Nanobody edits against a DUF1795 domain-containing protein

The target, a DUF1795 domain-containing protein from Polaromonas sp. A23, had this sequence: MYKNTVFLKPAGWHELEGKAAANAFPMGTYATSPEPFSENKQFEMGITVQIFSGTQRLRGLEAKKAAVMFVKLALDKHKKEEVLMLSQMPSGDFERTVFRFRDAPPGLKPVIIHQFILANNVTDSMHVFTFESPEDTWAENWAKYGAPVISRLQVVPQLPIN

The starting nanobody was: QVQLQESGGGLVQAGGSLRLSCAGSGRTLSNYPVAWFRQAPGKEREFVSSIRDFFGNTVYRDSVKGRFTIARDNAANAVYLQMNSLKPEDTAVYYCAARRNIFRFAYWGQGTQVTVSS

In silico complex, binder last:
């Protein structure tokens, strides 16, 4: 039984540790990667969870609308052909969004980014789960790490989620 | 693609203040998490502060908390770092960077020198 949305990190992966590494990531971010974290090192593959609490209470924006806005802002960064998947599935007080896109900044290897966004109006929160992997190894890494993690996610209806 | 340009550096006495600006061009900077890094001579680059692209949550290196403030001005397409109570150990080249994905800062400015004399 879980109080919040829970996932199991892949075996042998590192978690965000130390103040220097934590300072490099936005507040409310859990991160795990096969590579050790440091504030100066950029990583190419990993999983993060971003938590946005109090969307209505603190920001005047219900969680389901915050998820729509989050996706709209992310789409503004990408060409239409870079969007590989977008599906929004509302259900009562919550909404599940799948958003996958290609990201190819100049001078860096292309990556695929898969986001699973859980918005919950009852708990007034939005969780953004992200798996990122190099494009050239995406199929293997998704099958081995990404898809299994997403399949193990659980959201318990009507429970407080932070 | 977004291009970043820092400005506002200079020489200042200890206890003084400076305001750094990170101006974006090419694309709207409000769509990116932005961070400030600094690098002193002979040292590795270190994180200073960041501001999220969604809701504007902020993070600060412990040594600058209470002295530095990061803020976004979407109308100016800029991010600012207000630096108060400056110390000689704050002397460094300051860089702004924008994160396009979770693990990588893809866009970097060229840096602006901050020198704090005793």
């Amino acid at each position: 039984m879980y109080k919040n949305t829970v996932f199991l990190k892949p075996a042998g992966w590192h978690e965000l540790e130390g103040k220097a590494a934590a300072n490099a990531f936005p507040m409310g971010t859990y991160a795990t990667s096969p590579e050790p974290f440091s504030e100066n090192k950029q990583f190419e593959m990993g999983i993060t969870v971003q938590i946005f609490s109090g969307t209505q209470r603190l920001r005047g924006l219900e969680a389901k609308k915050a998820a729509v806005m989050f996706v709209k802002l992310a789409l503004d960064k990408h060409k239409k052909e870079e969007v590989l998947m977008l599906s929004q599935m509302p259900s009562g007080d919550f909404e599940r969004t799948v958003f996958r896109f290609r990201d190819a900044p100049p001078g860096l290897k292309p990556v695929i980014i898969h986001q699973f966004i859980l918005a919950n109006n009852v708990t007034d929160s939005m969780h953004v789960f992200t798996f990122e992997s190099p494009e050239d190894t995406w199929a293997e890494n998704w099958a081995k790490y990404g898809a299994p993690v997403i399949s193990r996610l659980q959201v318990v209806p009507q429970l407080p989620i932070n | 693609q977004v291009q970043l340009q820092e400005s506002g550096g200079g020489l200042v006495q200890a206890g003084g203040s400076l305001r750094l600006s990170c101006a974006g061009s090419g694309r709207t900077l409000s769509n990116y998490p932005v961070a400030w890094f600094r690098q002193a001579p002979g040292k590795e680059r270190e994180f200073v502060s960041s501001i999220r692209d969604f809701f504007g949550n902020t993070v600060y290196r412990d040594s600058v908390k209470g002295r530095f403030t990061i803020a976004r001005d979407n109308a100016a397409n800029a991010v600012y770092l207000q630096m108060n109570s400056l110390k000689p150990e704050d002397t460094a080249v300051y860089y702004c960077a924008a994160r396009r994905n979770i693990f990588r800062f893809a866009y970097w400015g060229q840096g602006t020198q901050v020198t704090v004399s005793s």

Residues are numbered sequentially along each chain, without an antibody numbering scheme. The nanobody's CDR1 loop lay against the target's Asp76 and Lys77, and CDR2 reached target Pro26, Phe52, Arg59 and a neighboring helix. CDR3 spread across target Gln42, Phe43, Thr48, Asp103 and Glu132, while the framework met target Lys19, Glu39 and Asn40. All structures and binding effects described here are model predictions, and experiments might show otherwise.

Each mutant was made from the running best and compared with it. Edited residues always belong to the binder.

1. Ser50Pro altered a CDR2 serine that only grazed the target's Asn23. The result was a large predicted loss, and the mutant could not be placed reliably on the target. Proline restricts the backbone and lacks an amide hydrogen, so it may have distorted the strand supporting CDR2.

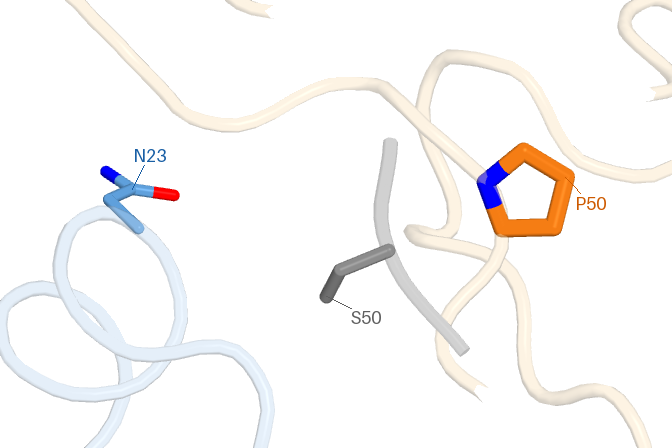
Ser50Pro beside target Asn23, with the old side chain gray, the new one orange and target residues blue. Here and below, any dashes link polar atoms that lie close in one sampled model; the text counts only contacts that most of the models share.

2. Ser50Thr/Thr58Ser/Arg104Thr changed two CDR2 residues that brushed target Asn23 and Met27, plus a CDR3 arginine that lay against target Gln42 and hydrogen-bonded to the Lys109 backbone. Together they gave a predicted loss. Neither new CDR2 residue held a steady contact, and Thr104 only skimmed target Gln42 and Phe43. Losing the arginine's reach may have mattered, but no edit was isolated.

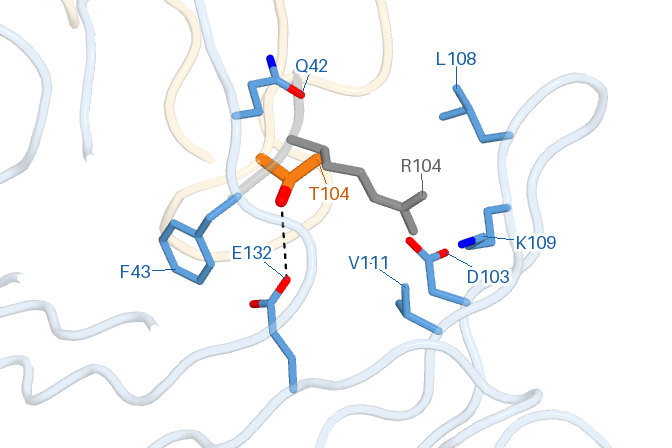
Arg104Thr with target Gln42, Phe43, Asp103 and Lys109.

3. Phe103Leu replaced a CDR3 ring nestled among the target's Phe25, Phe37, Phe43, Met45, Gly46, Thr48 and Glu132. A predicted gain made this the running best. Leucine kept most of those neighbors and added a main-chain hydrogen bond with target Phe43, while the binder's Arg104 gained a salt bridge to target Asp103. The smaller side chain probably let the loop settle more favorably.

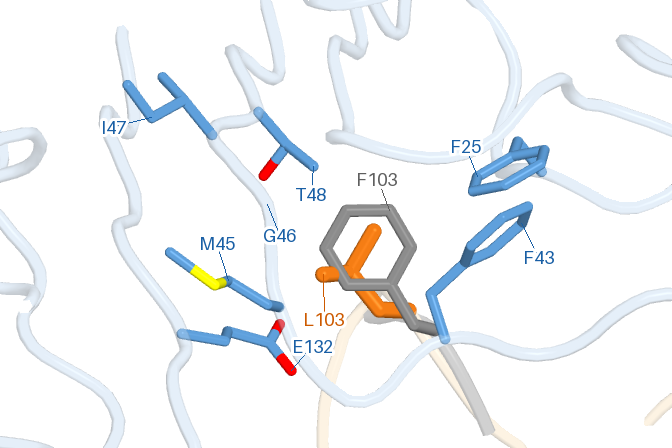
Phe103Leu among target Phe25, Phe43, Met45, Thr48 and Glu132.

4. Asn101Thr edited a CDR3 residue that hydrogen-bonded to target Asp103 and Glu132 and touched Ile113. Predicted binding was essentially unchanged, and the edit was not kept. Threonine retained the Glu132 bond and rested against Asp103 and Ile113, so its hydroxyl and methyl groups apparently suited this mixed surface about equally well.

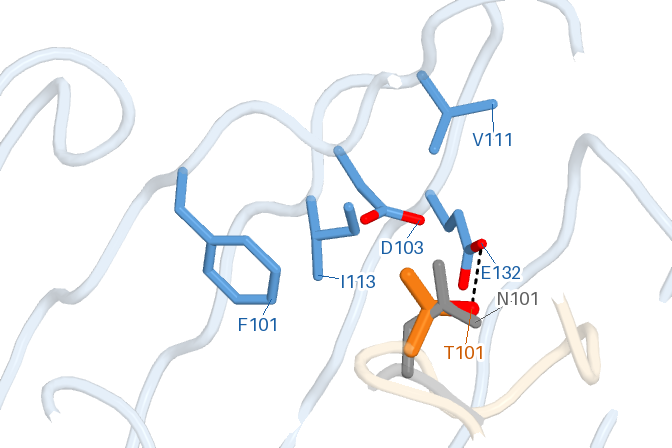
Asn101Thr near target Asp103, Ile113 and Glu132.

5. Phe105Tyr added a hydroxyl to a CDR3 residue that leaned on target Gln42 and bonded to it through its own backbone. This mutant showed a predicted loss. Tyrosine made no persistent target contact, and the binder's Tyr32 slipped off target Lys77. The loop may have shifted in this background, though the contacts do not show why.

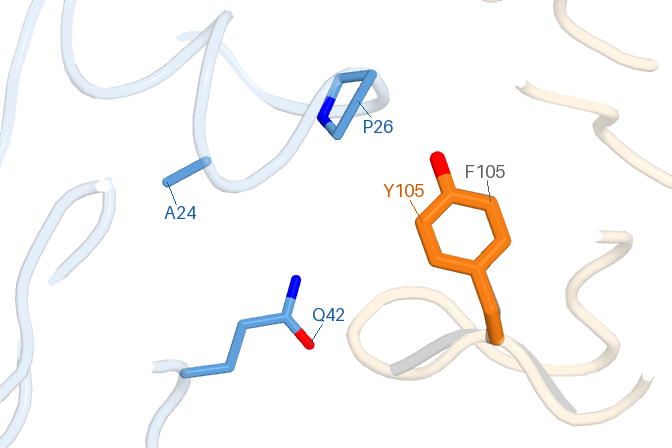
Phe105Tyr near target Ala24, Pro26 and Gln42.

6. Asn57Asp put a negative charge on a CDR2 residue then resting against target Met27. It brought a predicted gain and joined Leu103 in the running best. Aspartate formed a salt bridge with target Arg59, and the binder's Phe55 picked up target Met69 while losing its backbone bond to Arg59. Pairing opposite charges, with almost no change in size, was the likely benefit.

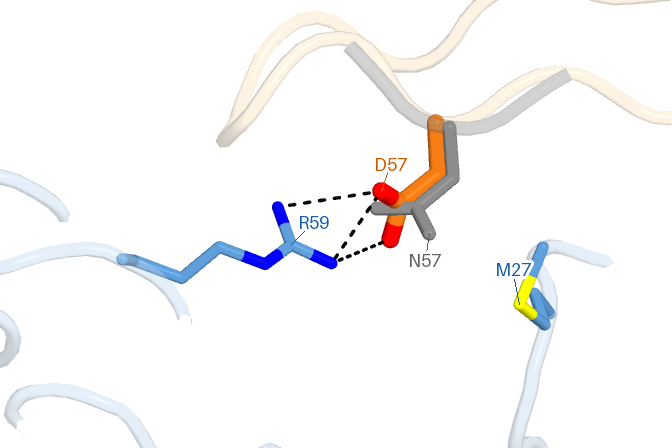
Asn57Asp with target Met27 and Arg59.

7. Tyr32Trp enlarged the CDR1 ring that lay against target Lys77. The predicted loss was large. Tryptophan made only glancing contact with the lysine, and the binder's Arg104 lost its bond to the backbone of target Asp103. The bulkier ring probably fitted poorly where tyrosine had covered the lysine's hydrocarbon stem.

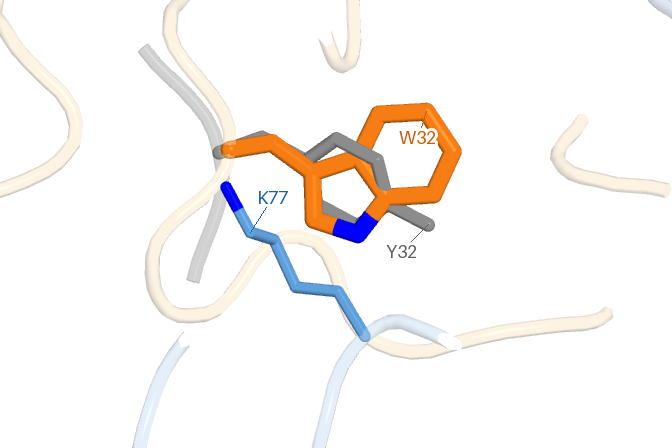
Tyr32Trp beside target Lys77.

8. Arg100Ser removed a CDR3 arginine that made salt bridges with target Glu82 and Asp103 and hydrogen bonds to His78 and the Lys77 backbone. The prediction hardly moved, so arginine stayed. Serine offered just a hydrogen bond to target Asp103. The arginine's network may have been worth little after the cost of shedding water and immobilizing a long side chain.

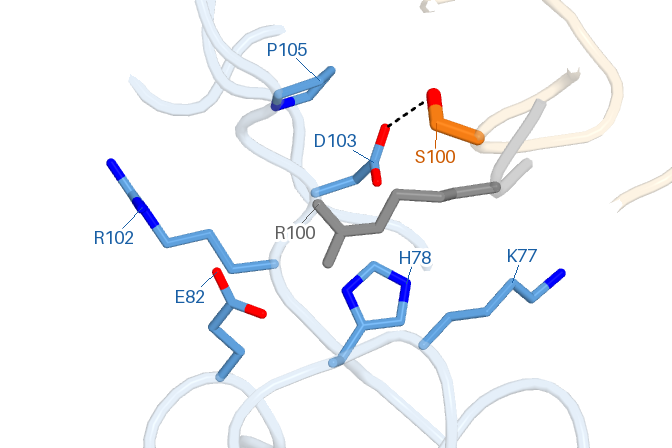
Arg100Ser with target Lys77, His78, Glu82 and Asp103.

9. Arg52Glu/Phe54Asn/Leu103His changed three well-connected residues. Arg52 had touched target Pro26 and Phe52 and bonded to the Met27 backbone; Phe54 had lain among target Phe52, Ala66, Met69, Phe70, Leu73 and Met126; Leu103 had sat between target Phe25, Phe43, Thr48 and Glu132. The combination produced a predicted gain, and all three edits were carried forward. Glu52 kept only target Pro26 and Asn54 only target Phe52, while His103 touched target Phe25, Gln42 and Phe43 and hydrogen-bonded to Glu132. A polar ring may suit that partly charged pocket, but the credit cannot be divided among the edits.

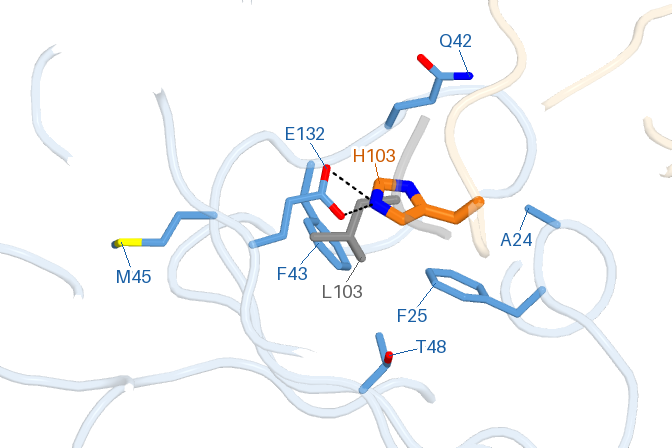
Leu103His among target Phe25, Gln42, Phe43 and Glu132.

10. Phe105Tyr was tried on this new running best, where Phe105 still made its backbone bond to target Gln42. This time there was no appreciable predicted change, and phenylalanine was retained. Tyrosine lost the bond and lightly brushed target Ala24, Gln42 and Leu108. Its effect evidently depended on the surrounding sequence.

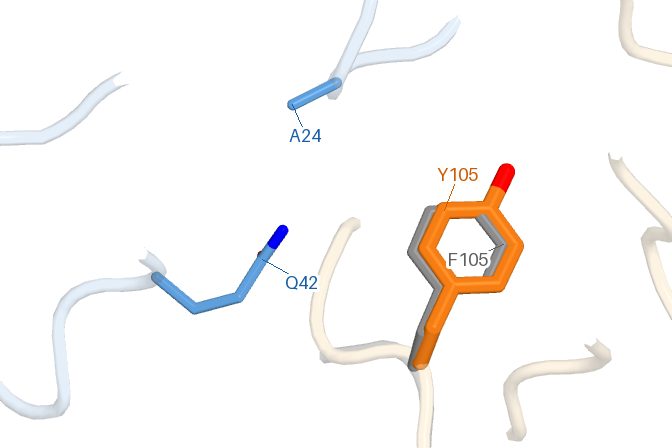
Phe105Tyr near target Ala24 and Gln42.

11. Tyr32Gly deleted the side chain resting on target Lys77. A large predicted loss followed. Glycine scarcely reached the lysine, and the binder's Arg27 lost its bond to the backbone of target Asp76. Taken with the tryptophan mutant, this suggests that CDR1 needed a ring of about tyrosine's size.

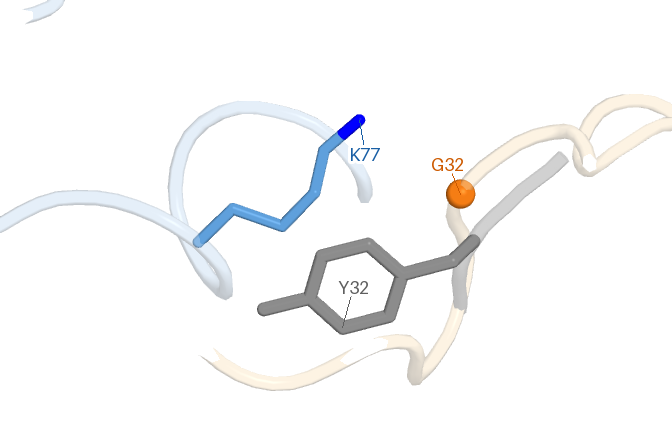
Tyr32Gly beside target Lys77.

12. Phe105Asn put a small amide in place of the ring at the position whose backbone bonded to target Gln42. It caused a large predicted loss. Asparagine only grazed target Gln42 and Leu108. Because tyrosine had shed the same bond without penalty in this background, the missing ring is the likelier cause, perhaps because it braced CDR3.

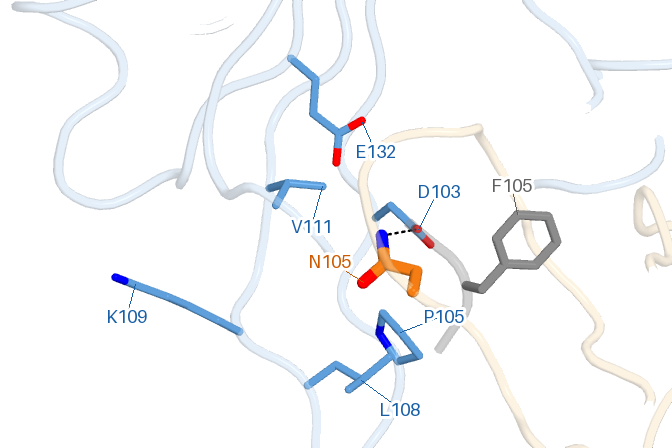
Phe105Asn, with the old binder laid onto the new pose and target Asp103, Pro105 and Leu108 drawn.

13. Glu52Pro edited the CDR2 residue touching target Pro26. The model predicted a large loss. Proline found no lasting contact, and the binder's Phe55 and His103 lost their packing against target Leu61 and Glu132, respectively. Since both arginine and glutamate had been accommodated here, backbone distortion seems a better explanation than charge.

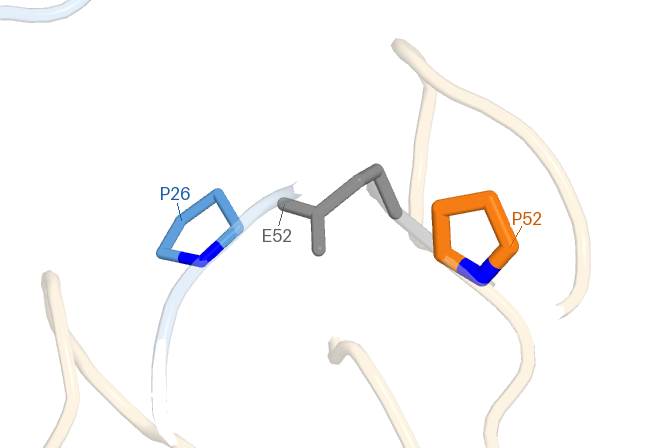
Glu52Pro beside target Pro26.

14. Arg104Ile replaced an arginine that formed a salt bridge with target Asp103, bonded to the Asp103 and Lys109 backbones, and lay along Leu108 and Val111. This too was a large predicted loss. Isoleucine touched only target Gln42, the pose shifted, and CDR1 lost hydrogen bonds to target Asp76 and Lys77. The arginine probably anchored the loop in a way that the short, branched isoleucine and threonine could not.

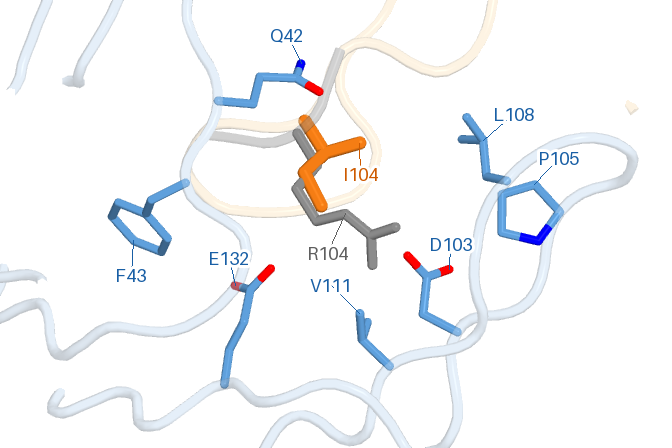
Arg104Ile with target Gln42, Asp103, Leu108 and Val111.

15. Tyr32Phe/Ile102Ser/Phe105Leu changed the ring on target Lys77, an isoleucine against target Pro26, Thr48 and Gln50, and the residue bonded to target Gln42. The net effect was a predicted loss. Phe32 stayed on the lysine, Ser102 traded its packing for a hydrogen bond to target Glu132, and Leu105 hardly met Gln42. Either CDR3 edit could have been responsible, and an effect of Phe32 cannot be excluded.

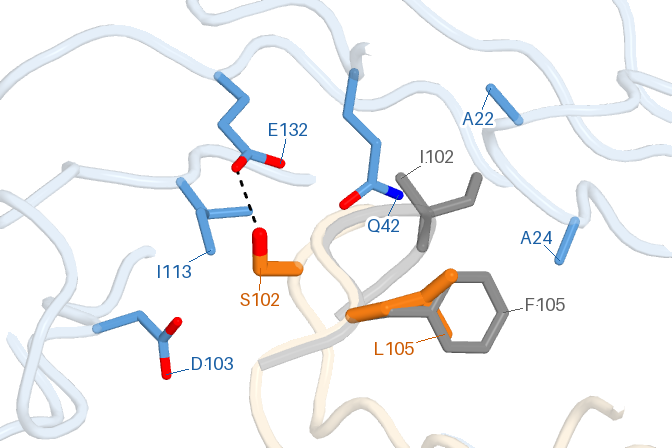
Ile102Ser/Phe105Leu, with the old binder laid onto the new pose and target Gln42, Asp103 and Glu132 drawn.

16. Asn54Val/Val59Ser/Phe105Tyr altered residues that contacted target Phe52, Met27 and Gln42, respectively. Predicted binding stayed level, and none of the edits was kept. Val54 reached target Phe70 as well as Phe52, while Ser59 and Tyr105 made only faint contacts. Each edit may have been neutral, or their effects may have canceled.

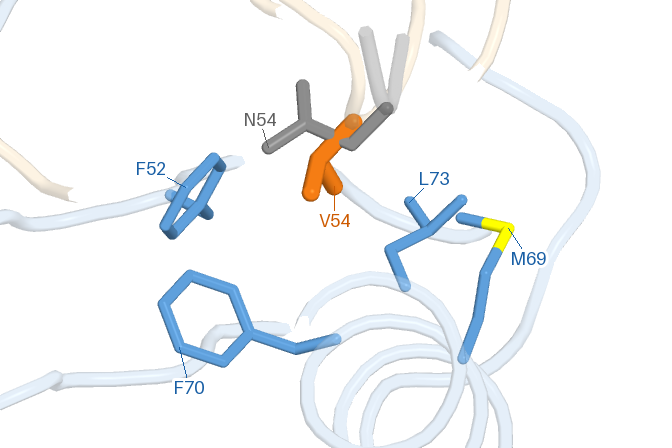
Asn54Val near target Phe52, Met69, Phe70 and Leu73.

17. Arg100Ser again removed the arginine linked to target Lys77, His78, Glu82 and Asp103. Neither a predicted gain nor a loss emerged, and the running best stood. Serine once more hydrogen-bonded to target Asp103, supporting the inference that these salt bridges added little overall.

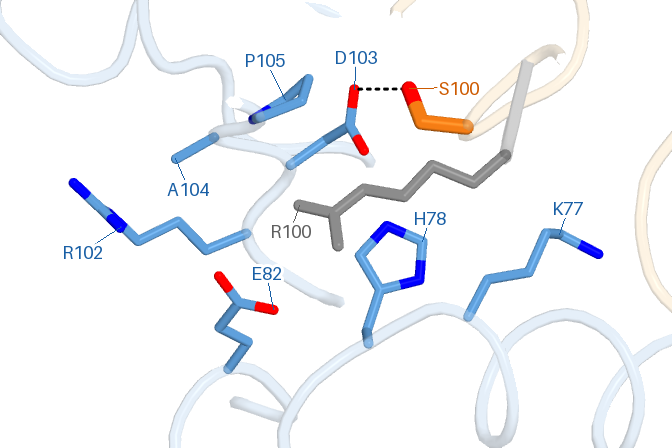
Arg100Ser with target Lys77, His78, Glu82 and Asp103.

The best design overall was mutant 9, carrying Arg52Glu/Phe54Asn/Asn57Asp/Phe103His relative to the start. It showed a large predicted gain over the starting nanobody, with a confidently modelled interface.

Its sequence was: QVQLQESGGGLVQAGGSLRLSCAGSGRTLSNYPVAWFRQAPGKEREFVSSIEDNFGDTVYRDSVKGRFTIARDNAANAVYLQMNSLKPEDTAVYYCAARRNIHRFAYWGQGTQVTVSS

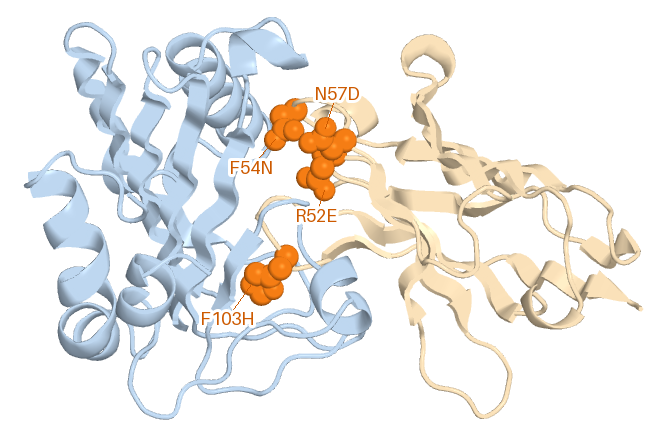
The final complex, with the target pale blue, the binder pale orange and side chains that differ from the start as orange spheres.

Against this target, the predictions favor a binder with arginine at 104 to grip target Asp103 and the nearby backbone, a tyrosine-sized ring at 32 against target Lys77, and aspartate at 57 opposite target Arg59. At binder position 103, leucine was preferred to phenylalanine, and histidine beside target Glu132 belonged to the best combination. Position 105 appeared to need an aromatic ring, with phenylalanine the safer choice. The binder's Phe55 and Ile102 supplied hydrophobic packing, although neither was edited alone.

The predictions left room for serine at binder position 100, threonine at 101 and smaller residues at 54, so a long list of contacts did not make a residue essential. They disfavored proline at 50 or 52, glycine or tryptophan at 32, isoleucine at 104 and asparagine at 105.